# Changing a nanobody against Staphylococcus O-succinylbenzoic acid-CoA ligase

Target sequence: MVGENIYPYQIESIAKQYTTIEDALCIGIKDDVWGEVPCLYYVAQEEIQELDLKDYLEQHLAKYKVPKVYRRVQALPYTSTGKLQRNQFKS

Starting nanobody, numbered sequentially rather than by an antibody scheme: QVQLQESGGGLVQAGGSLRLSCAASGSLDGIIAMGWYRQAPGKQRELVAAINYDGITAYANSVKGRFTISRDNAANTVYLQMNSLKPEDTAVYYCNVRRVVSIGSVRNYWGQGTQVTVSS

In silico complex, binder last:
Amino acid sequence: MVGENIYPYQIESIAKQYTTIEDALCIGIKDDVWGEVPCLYYVAQEEIQELDLKDYLEQHLAKYKVPKVYRRVQALPYTSTGKLQRNQFKS
Amino acid sequence: QVQLQESGGGLVQAGGSLRLSCAASGSLDGIIAMGWYRQAPGKQRELVAAINYDGITAYANSVKGRFTISRDNAANTVYLQMNSLKPEDTAVYYCNVRRVVSIGSVRNYWGQGTQVTVSS
């Protein structure tokens, strides 16, 4: 659990350096068939081609750290104090 | 929204083969997996085969060794090669896409279904 928190922050930081990405969140989504699916959610004005973003991340991250699923969102879930809510995605 | 167009079903004699195709269009970011489910009359819809973002496959035990799923990522199309068909494979086959639609939320999208009938 601790190691997963460290990896998400590194991935998010590198993703935000991609020129069109305004914000990013890396979390795992549990799936009954596929286990934990590593997802990158990002805020951007336009959808980024998944292959382009994946190639960019592979240049800056060890391959096993590169997220598998990419989803553009309009906003990330921040608390009233500005903290990103990572734990509300347990179903 | 994701739209799924299935093709390739039909009537075939036992021991025969069919190839199903499913093309996905619309909002295709966030796909976890694509695949096929089937439903025979009076039974629950069950997984047949699926392939995920890494190309890892999952199969129902009843079809292992006979069915092969594959995906053309450029065309967002999934195929099911069904060999050595048996009468118990008779069902409506539904294409399925499992997609992340919002943070922490996954949705299943379904095609209209294509009938596969295997005569003895």

All structures and binding effects described here were predicted by computer, not measured in a laboratory.

## Glycine 30 to phenylalanine, isoleucine 32 to threonine, arginine 99 to serine

This variant was predicted to bind far more weakly than the starting design, which was kept. Binder Gly30 had made a backbone hydrogen bond with target Tyr70, and binder Ile32 had rested on target Val37. The variant could not be placed reliably, leaving the cause unclear.

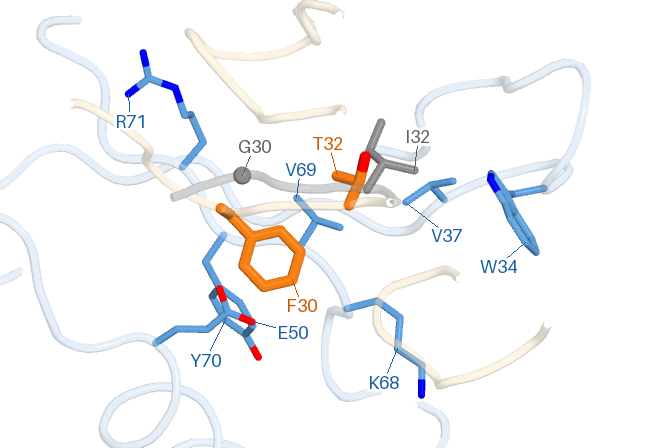
Glycine 30 to phenylalanine and isoleucine 32 to threonine, overlaid on the earlier pose, with old side chains gray, new ones orange and target residues, including Val37 and Tyr70, blue. Throughout, dashed lines are the polar contacts of just the one model drawn; the discussion ignores those that don't recur across predictions.

## Arginine 98 to lysine, valine 100 to leucine, glycine 104 to proline

When these changes were introduced into the CDR3 loop, predicted binding improved, making this the best design so far. Binder Lys98 preserved the salt bridge to target Asp31. Binder Leu100 kept valine's contacts with target Tyr41 and Arg71 while also reaching Ile29, Cys39 and Val69. Proline traded glycine's backbone hydrogen bond to target Tyr41 for packing against Phe89. Fuller hydrophobic contact probably helped, although no change was tested alone. All three were carried forward.

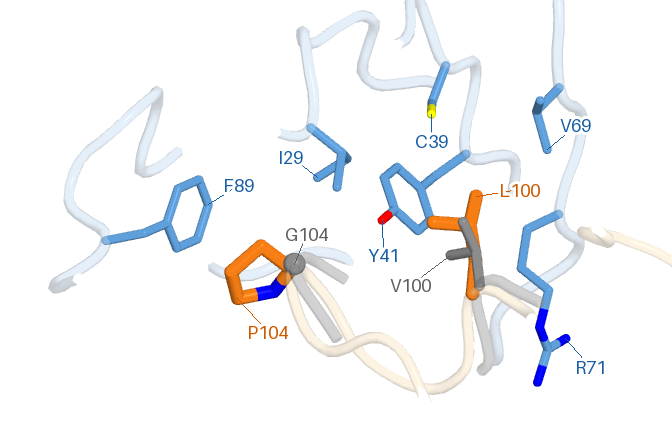
Valine 100 to leucine and glycine 104 to proline, with target Ile29, Cys39, Tyr41 and Phe89.

## Alanine 33 to leucine, aspartate 54 to tyrosine, isoleucine 56 to tyrosine

For this variant, the prediction was much worse binding, with no dependable pose. Binder Ala33 and Ile56 had lain against target Trp34, and binder Asp54 had paired with target Lys68. Crowding the tryptophan and removing the charge were both plausible causes.

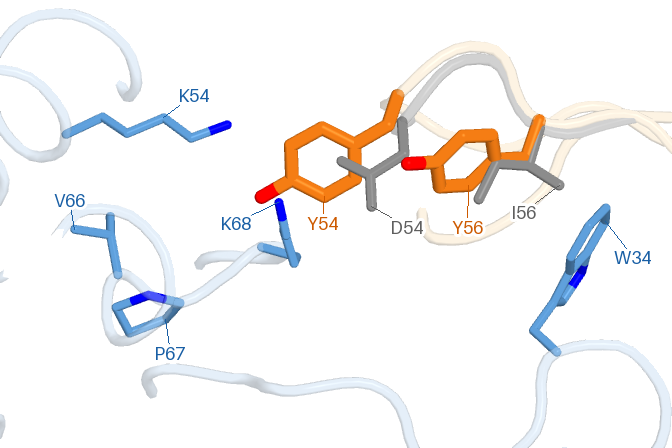
Aspartate 54 and isoleucine 56 to tyrosine, overlaid on the earlier pose near target Trp34 and Lys68.

## Leucine 100 to valine, valine 106 to threonine

With these changes made, binding was expected to be poorer. The shorter binder Val100 no longer reached target Ile29 or Cys39, whereas binder position 106 only grazed target Ile29 before and after. This suggested that leucine's extra reach mattered.

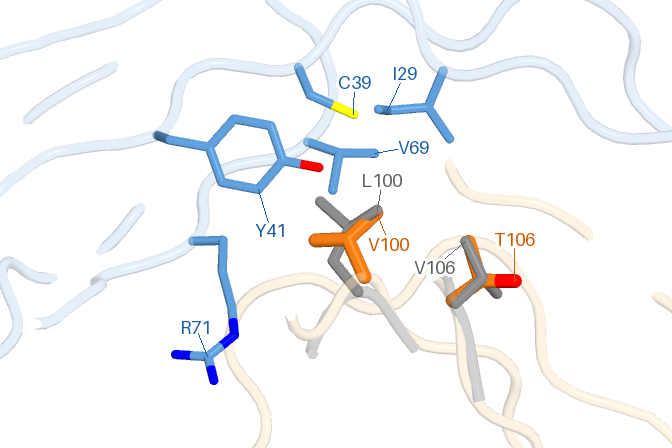
Leucine 100 to valine and valine 106 to threonine, with target Ile29 and Cys39.

## Aspartate 29 to histidine, valine 101 to isoleucine

The computed outcome was a less stable complex. Binder His29 removed a negative charge near target Glu47, but lost the salt bridge to target Arg71 and the hydrogen bond to the Arg72 backbone. Binder Ile101 kept valine's backbone bond, so those losses probably outweighed any relief from repulsion.

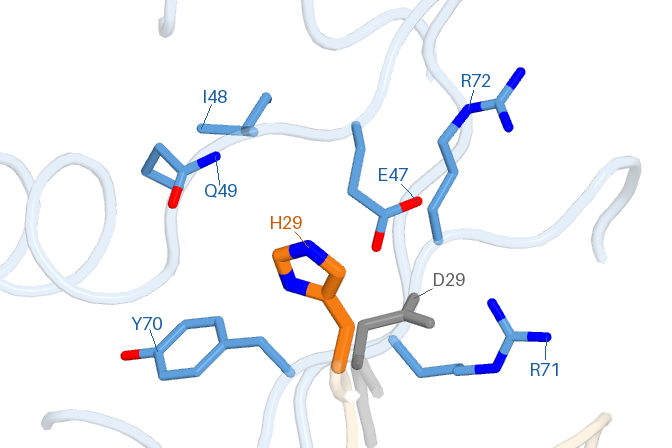
Aspartate 29 to histidine, with target Glu47, Arg71 and Arg72.

## Isoleucine 51 to leucine, leucine 100 to tryptophan, isoleucine 103 to threonine

This binder was predicted to bind far more weakly than the best design so far, and its placement was uncertain. Tryptophan may have overfilled leucine's site, while polar threonine may have poorly replaced binder Ile103 against target Leu25, Tyr41, Val73 and Phe89.

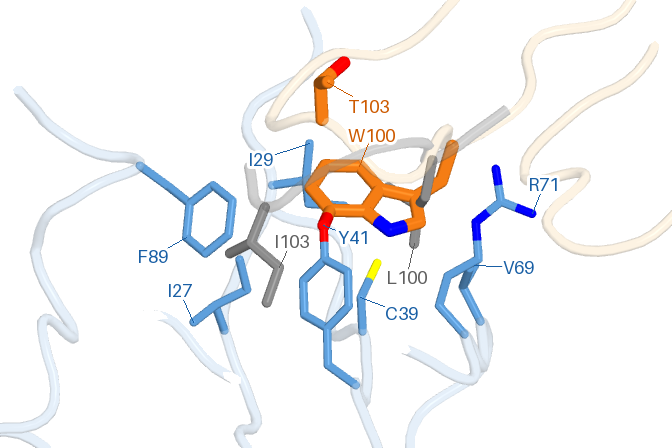
Leucine 100 to tryptophan and isoleucine 103 to threonine, with target Tyr41 and Phe89.

## Threonine 57 to tryptophan, leucine 100 to valine, proline 104 to arginine

Introducing these changes greatly weakened modelled binding. Binder Val100 lost contact with target Ile29, Cys39 and Val69, and binder position 57 stayed peripheral. Binder Arg104 added packing against target Ile27 and a backbone hydrogen bond to Tyr41, so new contacts alone did not ensure a better design.

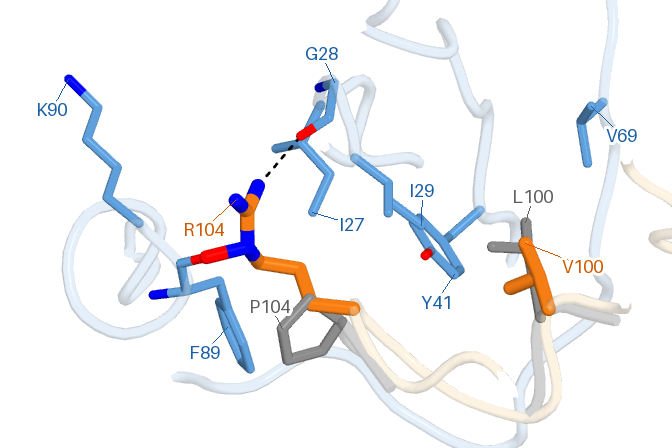
Leucine 100 to valine and proline 104 to arginine, with target Ile27, Tyr41 and Phe89.

## Aspartate 29 to histidine, alanine 58 to glycine

Here the prediction was far worse binding, without a trustworthy pose. Histidine again removed the charge that had paired with target Arg71, while glycine removed a methyl group that had touched target Trp34. Both losses may have contributed.

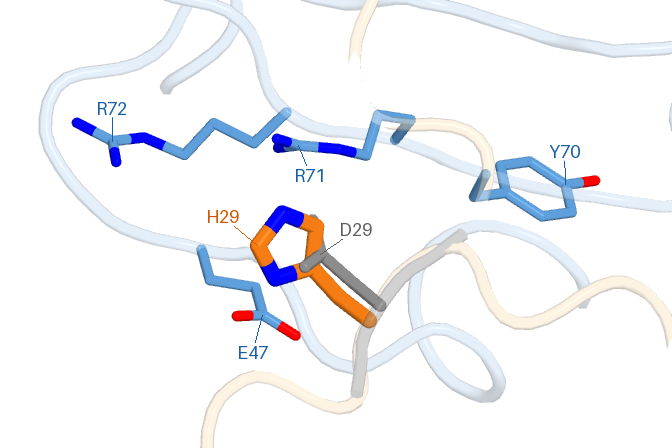
Aspartate 29 to histidine, overlaid on the earlier pose near target Glu47 and Arg71.

## Leucine 100 to valine, proline 104 to glycine, valine 106 to threonine

After these changes, poorer binding was expected. Binder Gly104 regained its backbone hydrogen bond to target Tyr41 but left Phe89, and binder Val100 fell short of target Ile29, Cys39 and Val69. Hydrogen bonding apparently did not make up for the lost packing.

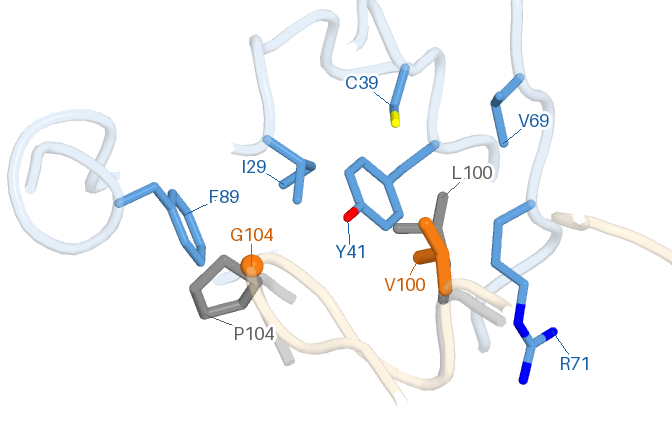
Leucine 100 to valine and proline 104 to glycine, with target Tyr41 and Phe89.

## Aspartate 54 to serine, isoleucine 56 to alanine

The modelled result was a destabilized complex. Binder Ser54 lost the salt bridge to target Lys68, and binder Ala56 scarcely reached target Trp34. This pair gave up both charge attraction and hydrophobic cover in CDR2, and their effects could not be separated.

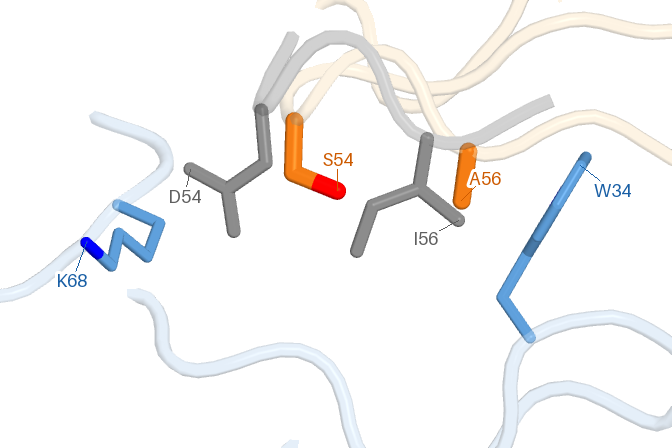
Aspartate 54 to serine and isoleucine 56 to alanine, with target Trp34 and Lys68.

## Leucine 100 to valine, proline 104 to glycine, asparagine 108 to aspartate

This variant was computed to bind much more weakly. The two reversions gave up packing against target Ile29, Cys39, Tyr41 and Phe89. Binder position 108 made no lasting contact in either form, so the contacts did not fully explain the size of the drop.

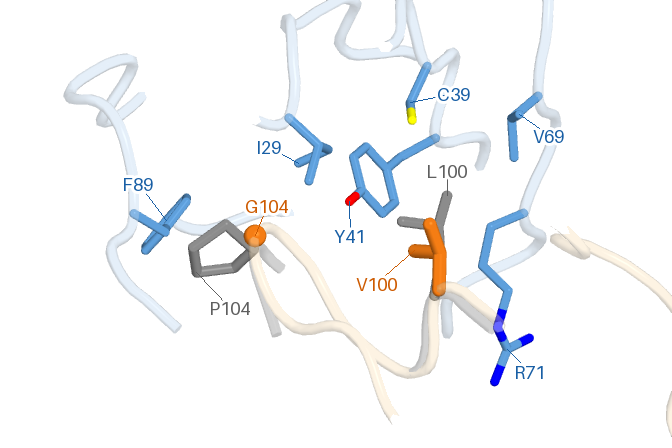
Leucine 100 to valine and proline 104 to glycine, with target Ile29, Cys39 and Phe89.

## Asparagine 52 to lysine, leucine 100 to glutamate

When these charges were introduced, predicted binding fell sharply and no clear pose emerged. Binder Asn52 had sat against target Trp34, and binder Leu100 in a largely nonpolar patch. Stripping water from a charged group is costly, which may have hurt at either site.

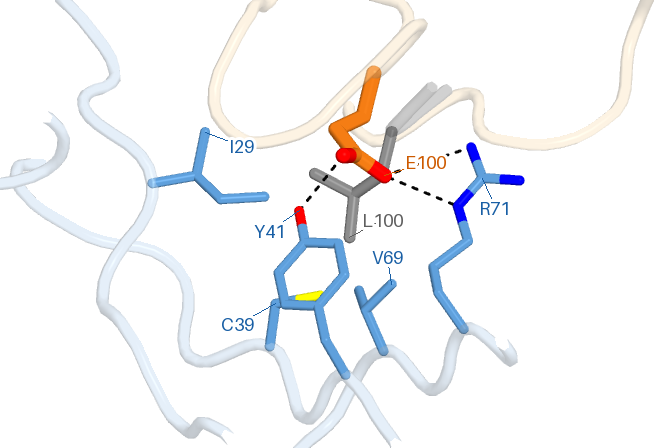
Leucine 100 to glutamate, with target Ile29, Cys39 and Val69.

## Aspartate 29 to tyrosine, isoleucine 51 to tryptophan, asparagine 52 to phenylalanine

The prediction for this variant was much worse binding, with its placement unresolved. Tyrosine could not supply aspartate's salt bridge to target Arg71, and the two large CDR2 rings may have disturbed the fit around target Trp34.

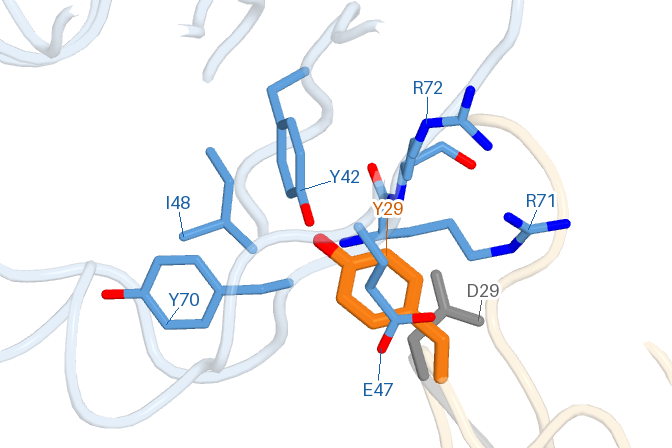
Aspartate 29 to tyrosine, overlaid on the earlier pose near target Glu47 and Arg71.

## Isoleucine 51 to methionine, threonine 57 to valine

With this pair, binding was expected to be comparable to that of the best design so far. Both positions only brushed target Trp34 before and after, which probably left room for replacements of similar size. Neither change was kept.

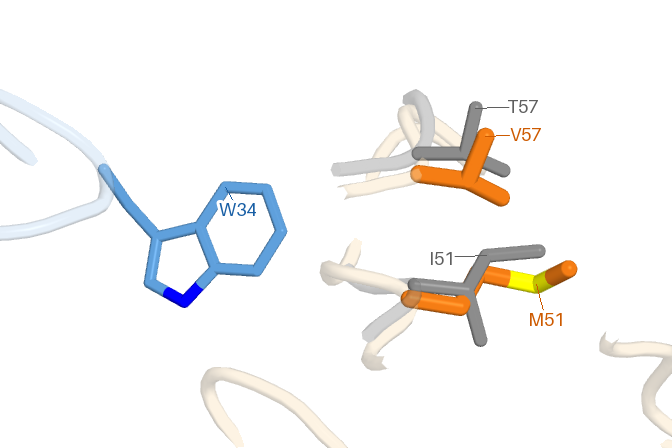
Isoleucine 51 to methionine and threonine 57 to valine, with target Trp34.

## Aspartate 29 to glutamate, glycine 30 to serine, isoleucine 31 to valine

These changes left the computed stability about the same and were not carried forward. Binder Glu29 retained the salt bridge to target Arg71, binder Ser30 still bonded to the target Tyr70 backbone, and binder Val31 stayed marginal. Keeping the charge at 29 and a small residue at 30 seemed sufficient.

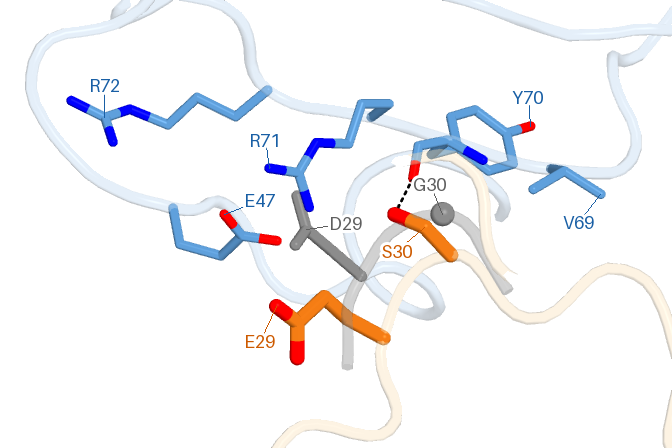
Aspartate 29 to glutamate and glycine 30 to serine, with target Tyr70 and Arg71.

## Alanine 58 to asparagine, lysine 98 to histidine, proline 104 to phenylalanine

This binder was predicted to bind far more weakly and could not be positioned reliably. Histidine, being mostly neutral, was probably a poor partner for target Asp31. The other changes enlarged side chains that had fitted against target Trp34 and Phe89.

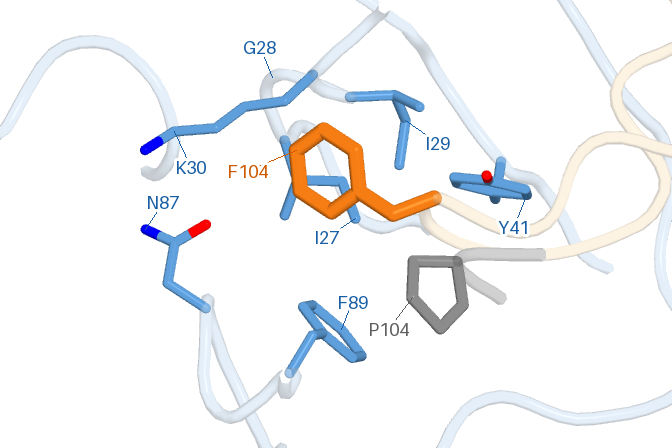
Proline 104 to phenylalanine, overlaid on the earlier pose near target Ile27 and Phe89.

## Isoleucine 51 to valine, arginine 99 to tyrosine, proline 104 to leucine

Once these changes were introduced, modelled binding was greatly weakened. Binder Tyr99 replaced a like-charge pairing with a hydrogen bond to target Arg71, and binder Leu104 touched target Gln88 and Phe89. However, binder Leu100 and Ile103 lost target Ile29 and Leu25, respectively, hinting that rigid proline had helped position the loop.

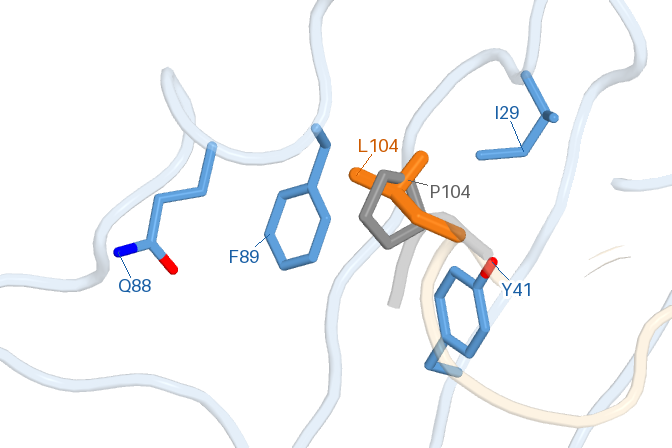
Proline 104 to leucine, with target Tyr41, Gln88 and Phe89.

## Isoleucine 32 to leucine, alanine 33 to phenylalanine, isoleucine 51 to valine

For this combination, the prediction was far worse binding. Binder Leu32 gained packing against target Val37 and Val69. Binder Phe33 still met target Trp34, but binder Ala50 no longer did, suggesting that the larger ring disrupted the tryptophan's fit.

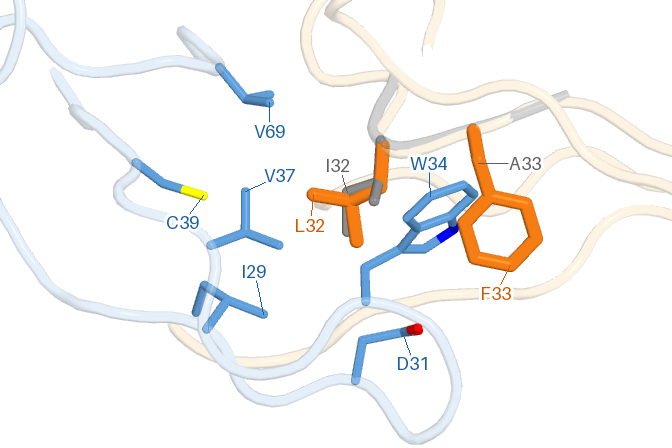
Isoleucine 32 to leucine and alanine 33 to phenylalanine, with target Trp34, Val37 and Val69.

## Valine 101 to phenylalanine, serine 102 to glutamate

With these changes made, binding was expected to be far better, and both were kept. The backbone hydrogen bond at binder position 101 switched from target Arg71 to Tyr41. Binder Glu102, like serine, only skimmed the target, though now also near its positive Arg71.

Binder Ile103 gained a backbone bond to target Tyr41 while losing packing against Leu25, Tyr41 and Val73. Binder Arg99 and Pro104 settled against target Arg71 and Ile27, respectively. The loop may have found a better seat, since the new side chains' own contacts did not explain the gain.

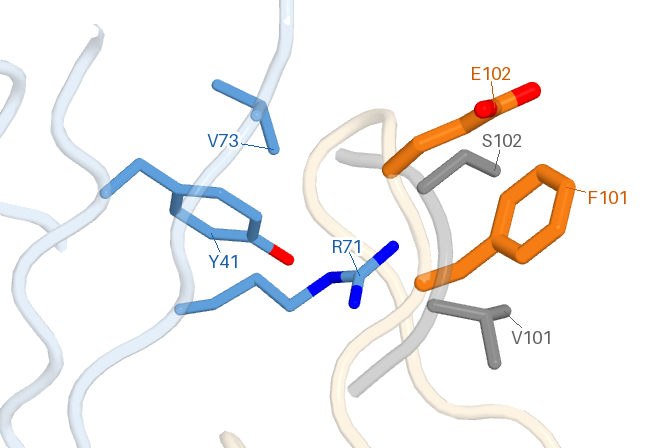
Valine 101 to phenylalanine and serine 102 to glutamate, with target Tyr41, Arg71 and Val73.

## The resulting design and what the target favored

The best design overall was predicted to bind far better than the start. It combined arginine 98 to lysine, valine 100 to leucine, valine 101 to phenylalanine, serine 102 to glutamate and glycine 104 to proline.

Its sequence: QVQLQESGGGLVQAGGSLRLSCAASGSLDGIIAMGWYRQAPGKQRELVAAINYDGITAYANSVKGRFTISRDNAANTVYLQMNSLKPEDTAVYYCNVKRLFEIPSVRNYWGQGTQVTVSS

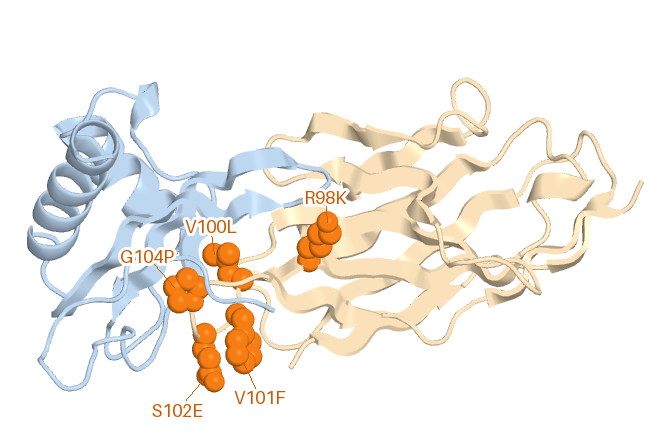
The whole final complex, with the target pale blue, the binder pale orange and changed side chains as orange spheres.

The predictions favored a CDR3 with medium-sized, nonpolar Leu100 against target Ile29, Cys39, Tyr41 and Val69, and with binder Ile103 and Pro104 against target Phe89. Binder Phe101 and Glu102 were favored as a pair. Around target Trp34, the preferred binder residues were compact Ala33, Ala50, Asn52 and Ala58, alongside hydrophobic Ile56. Complementary charges completed the interface: an acid at binder position 29 for target Arg71, another at 54 for target Lys68, and a base at 98 for target Asp31.

The predictions disfavored variants that removed those charges, crowded or uncovered target Trp34, replaced binder Pro104, or made binder position 100 shorter, much bulkier or charged. Because the changes always came in groups, these preferences were better supported in combination than for any single residue.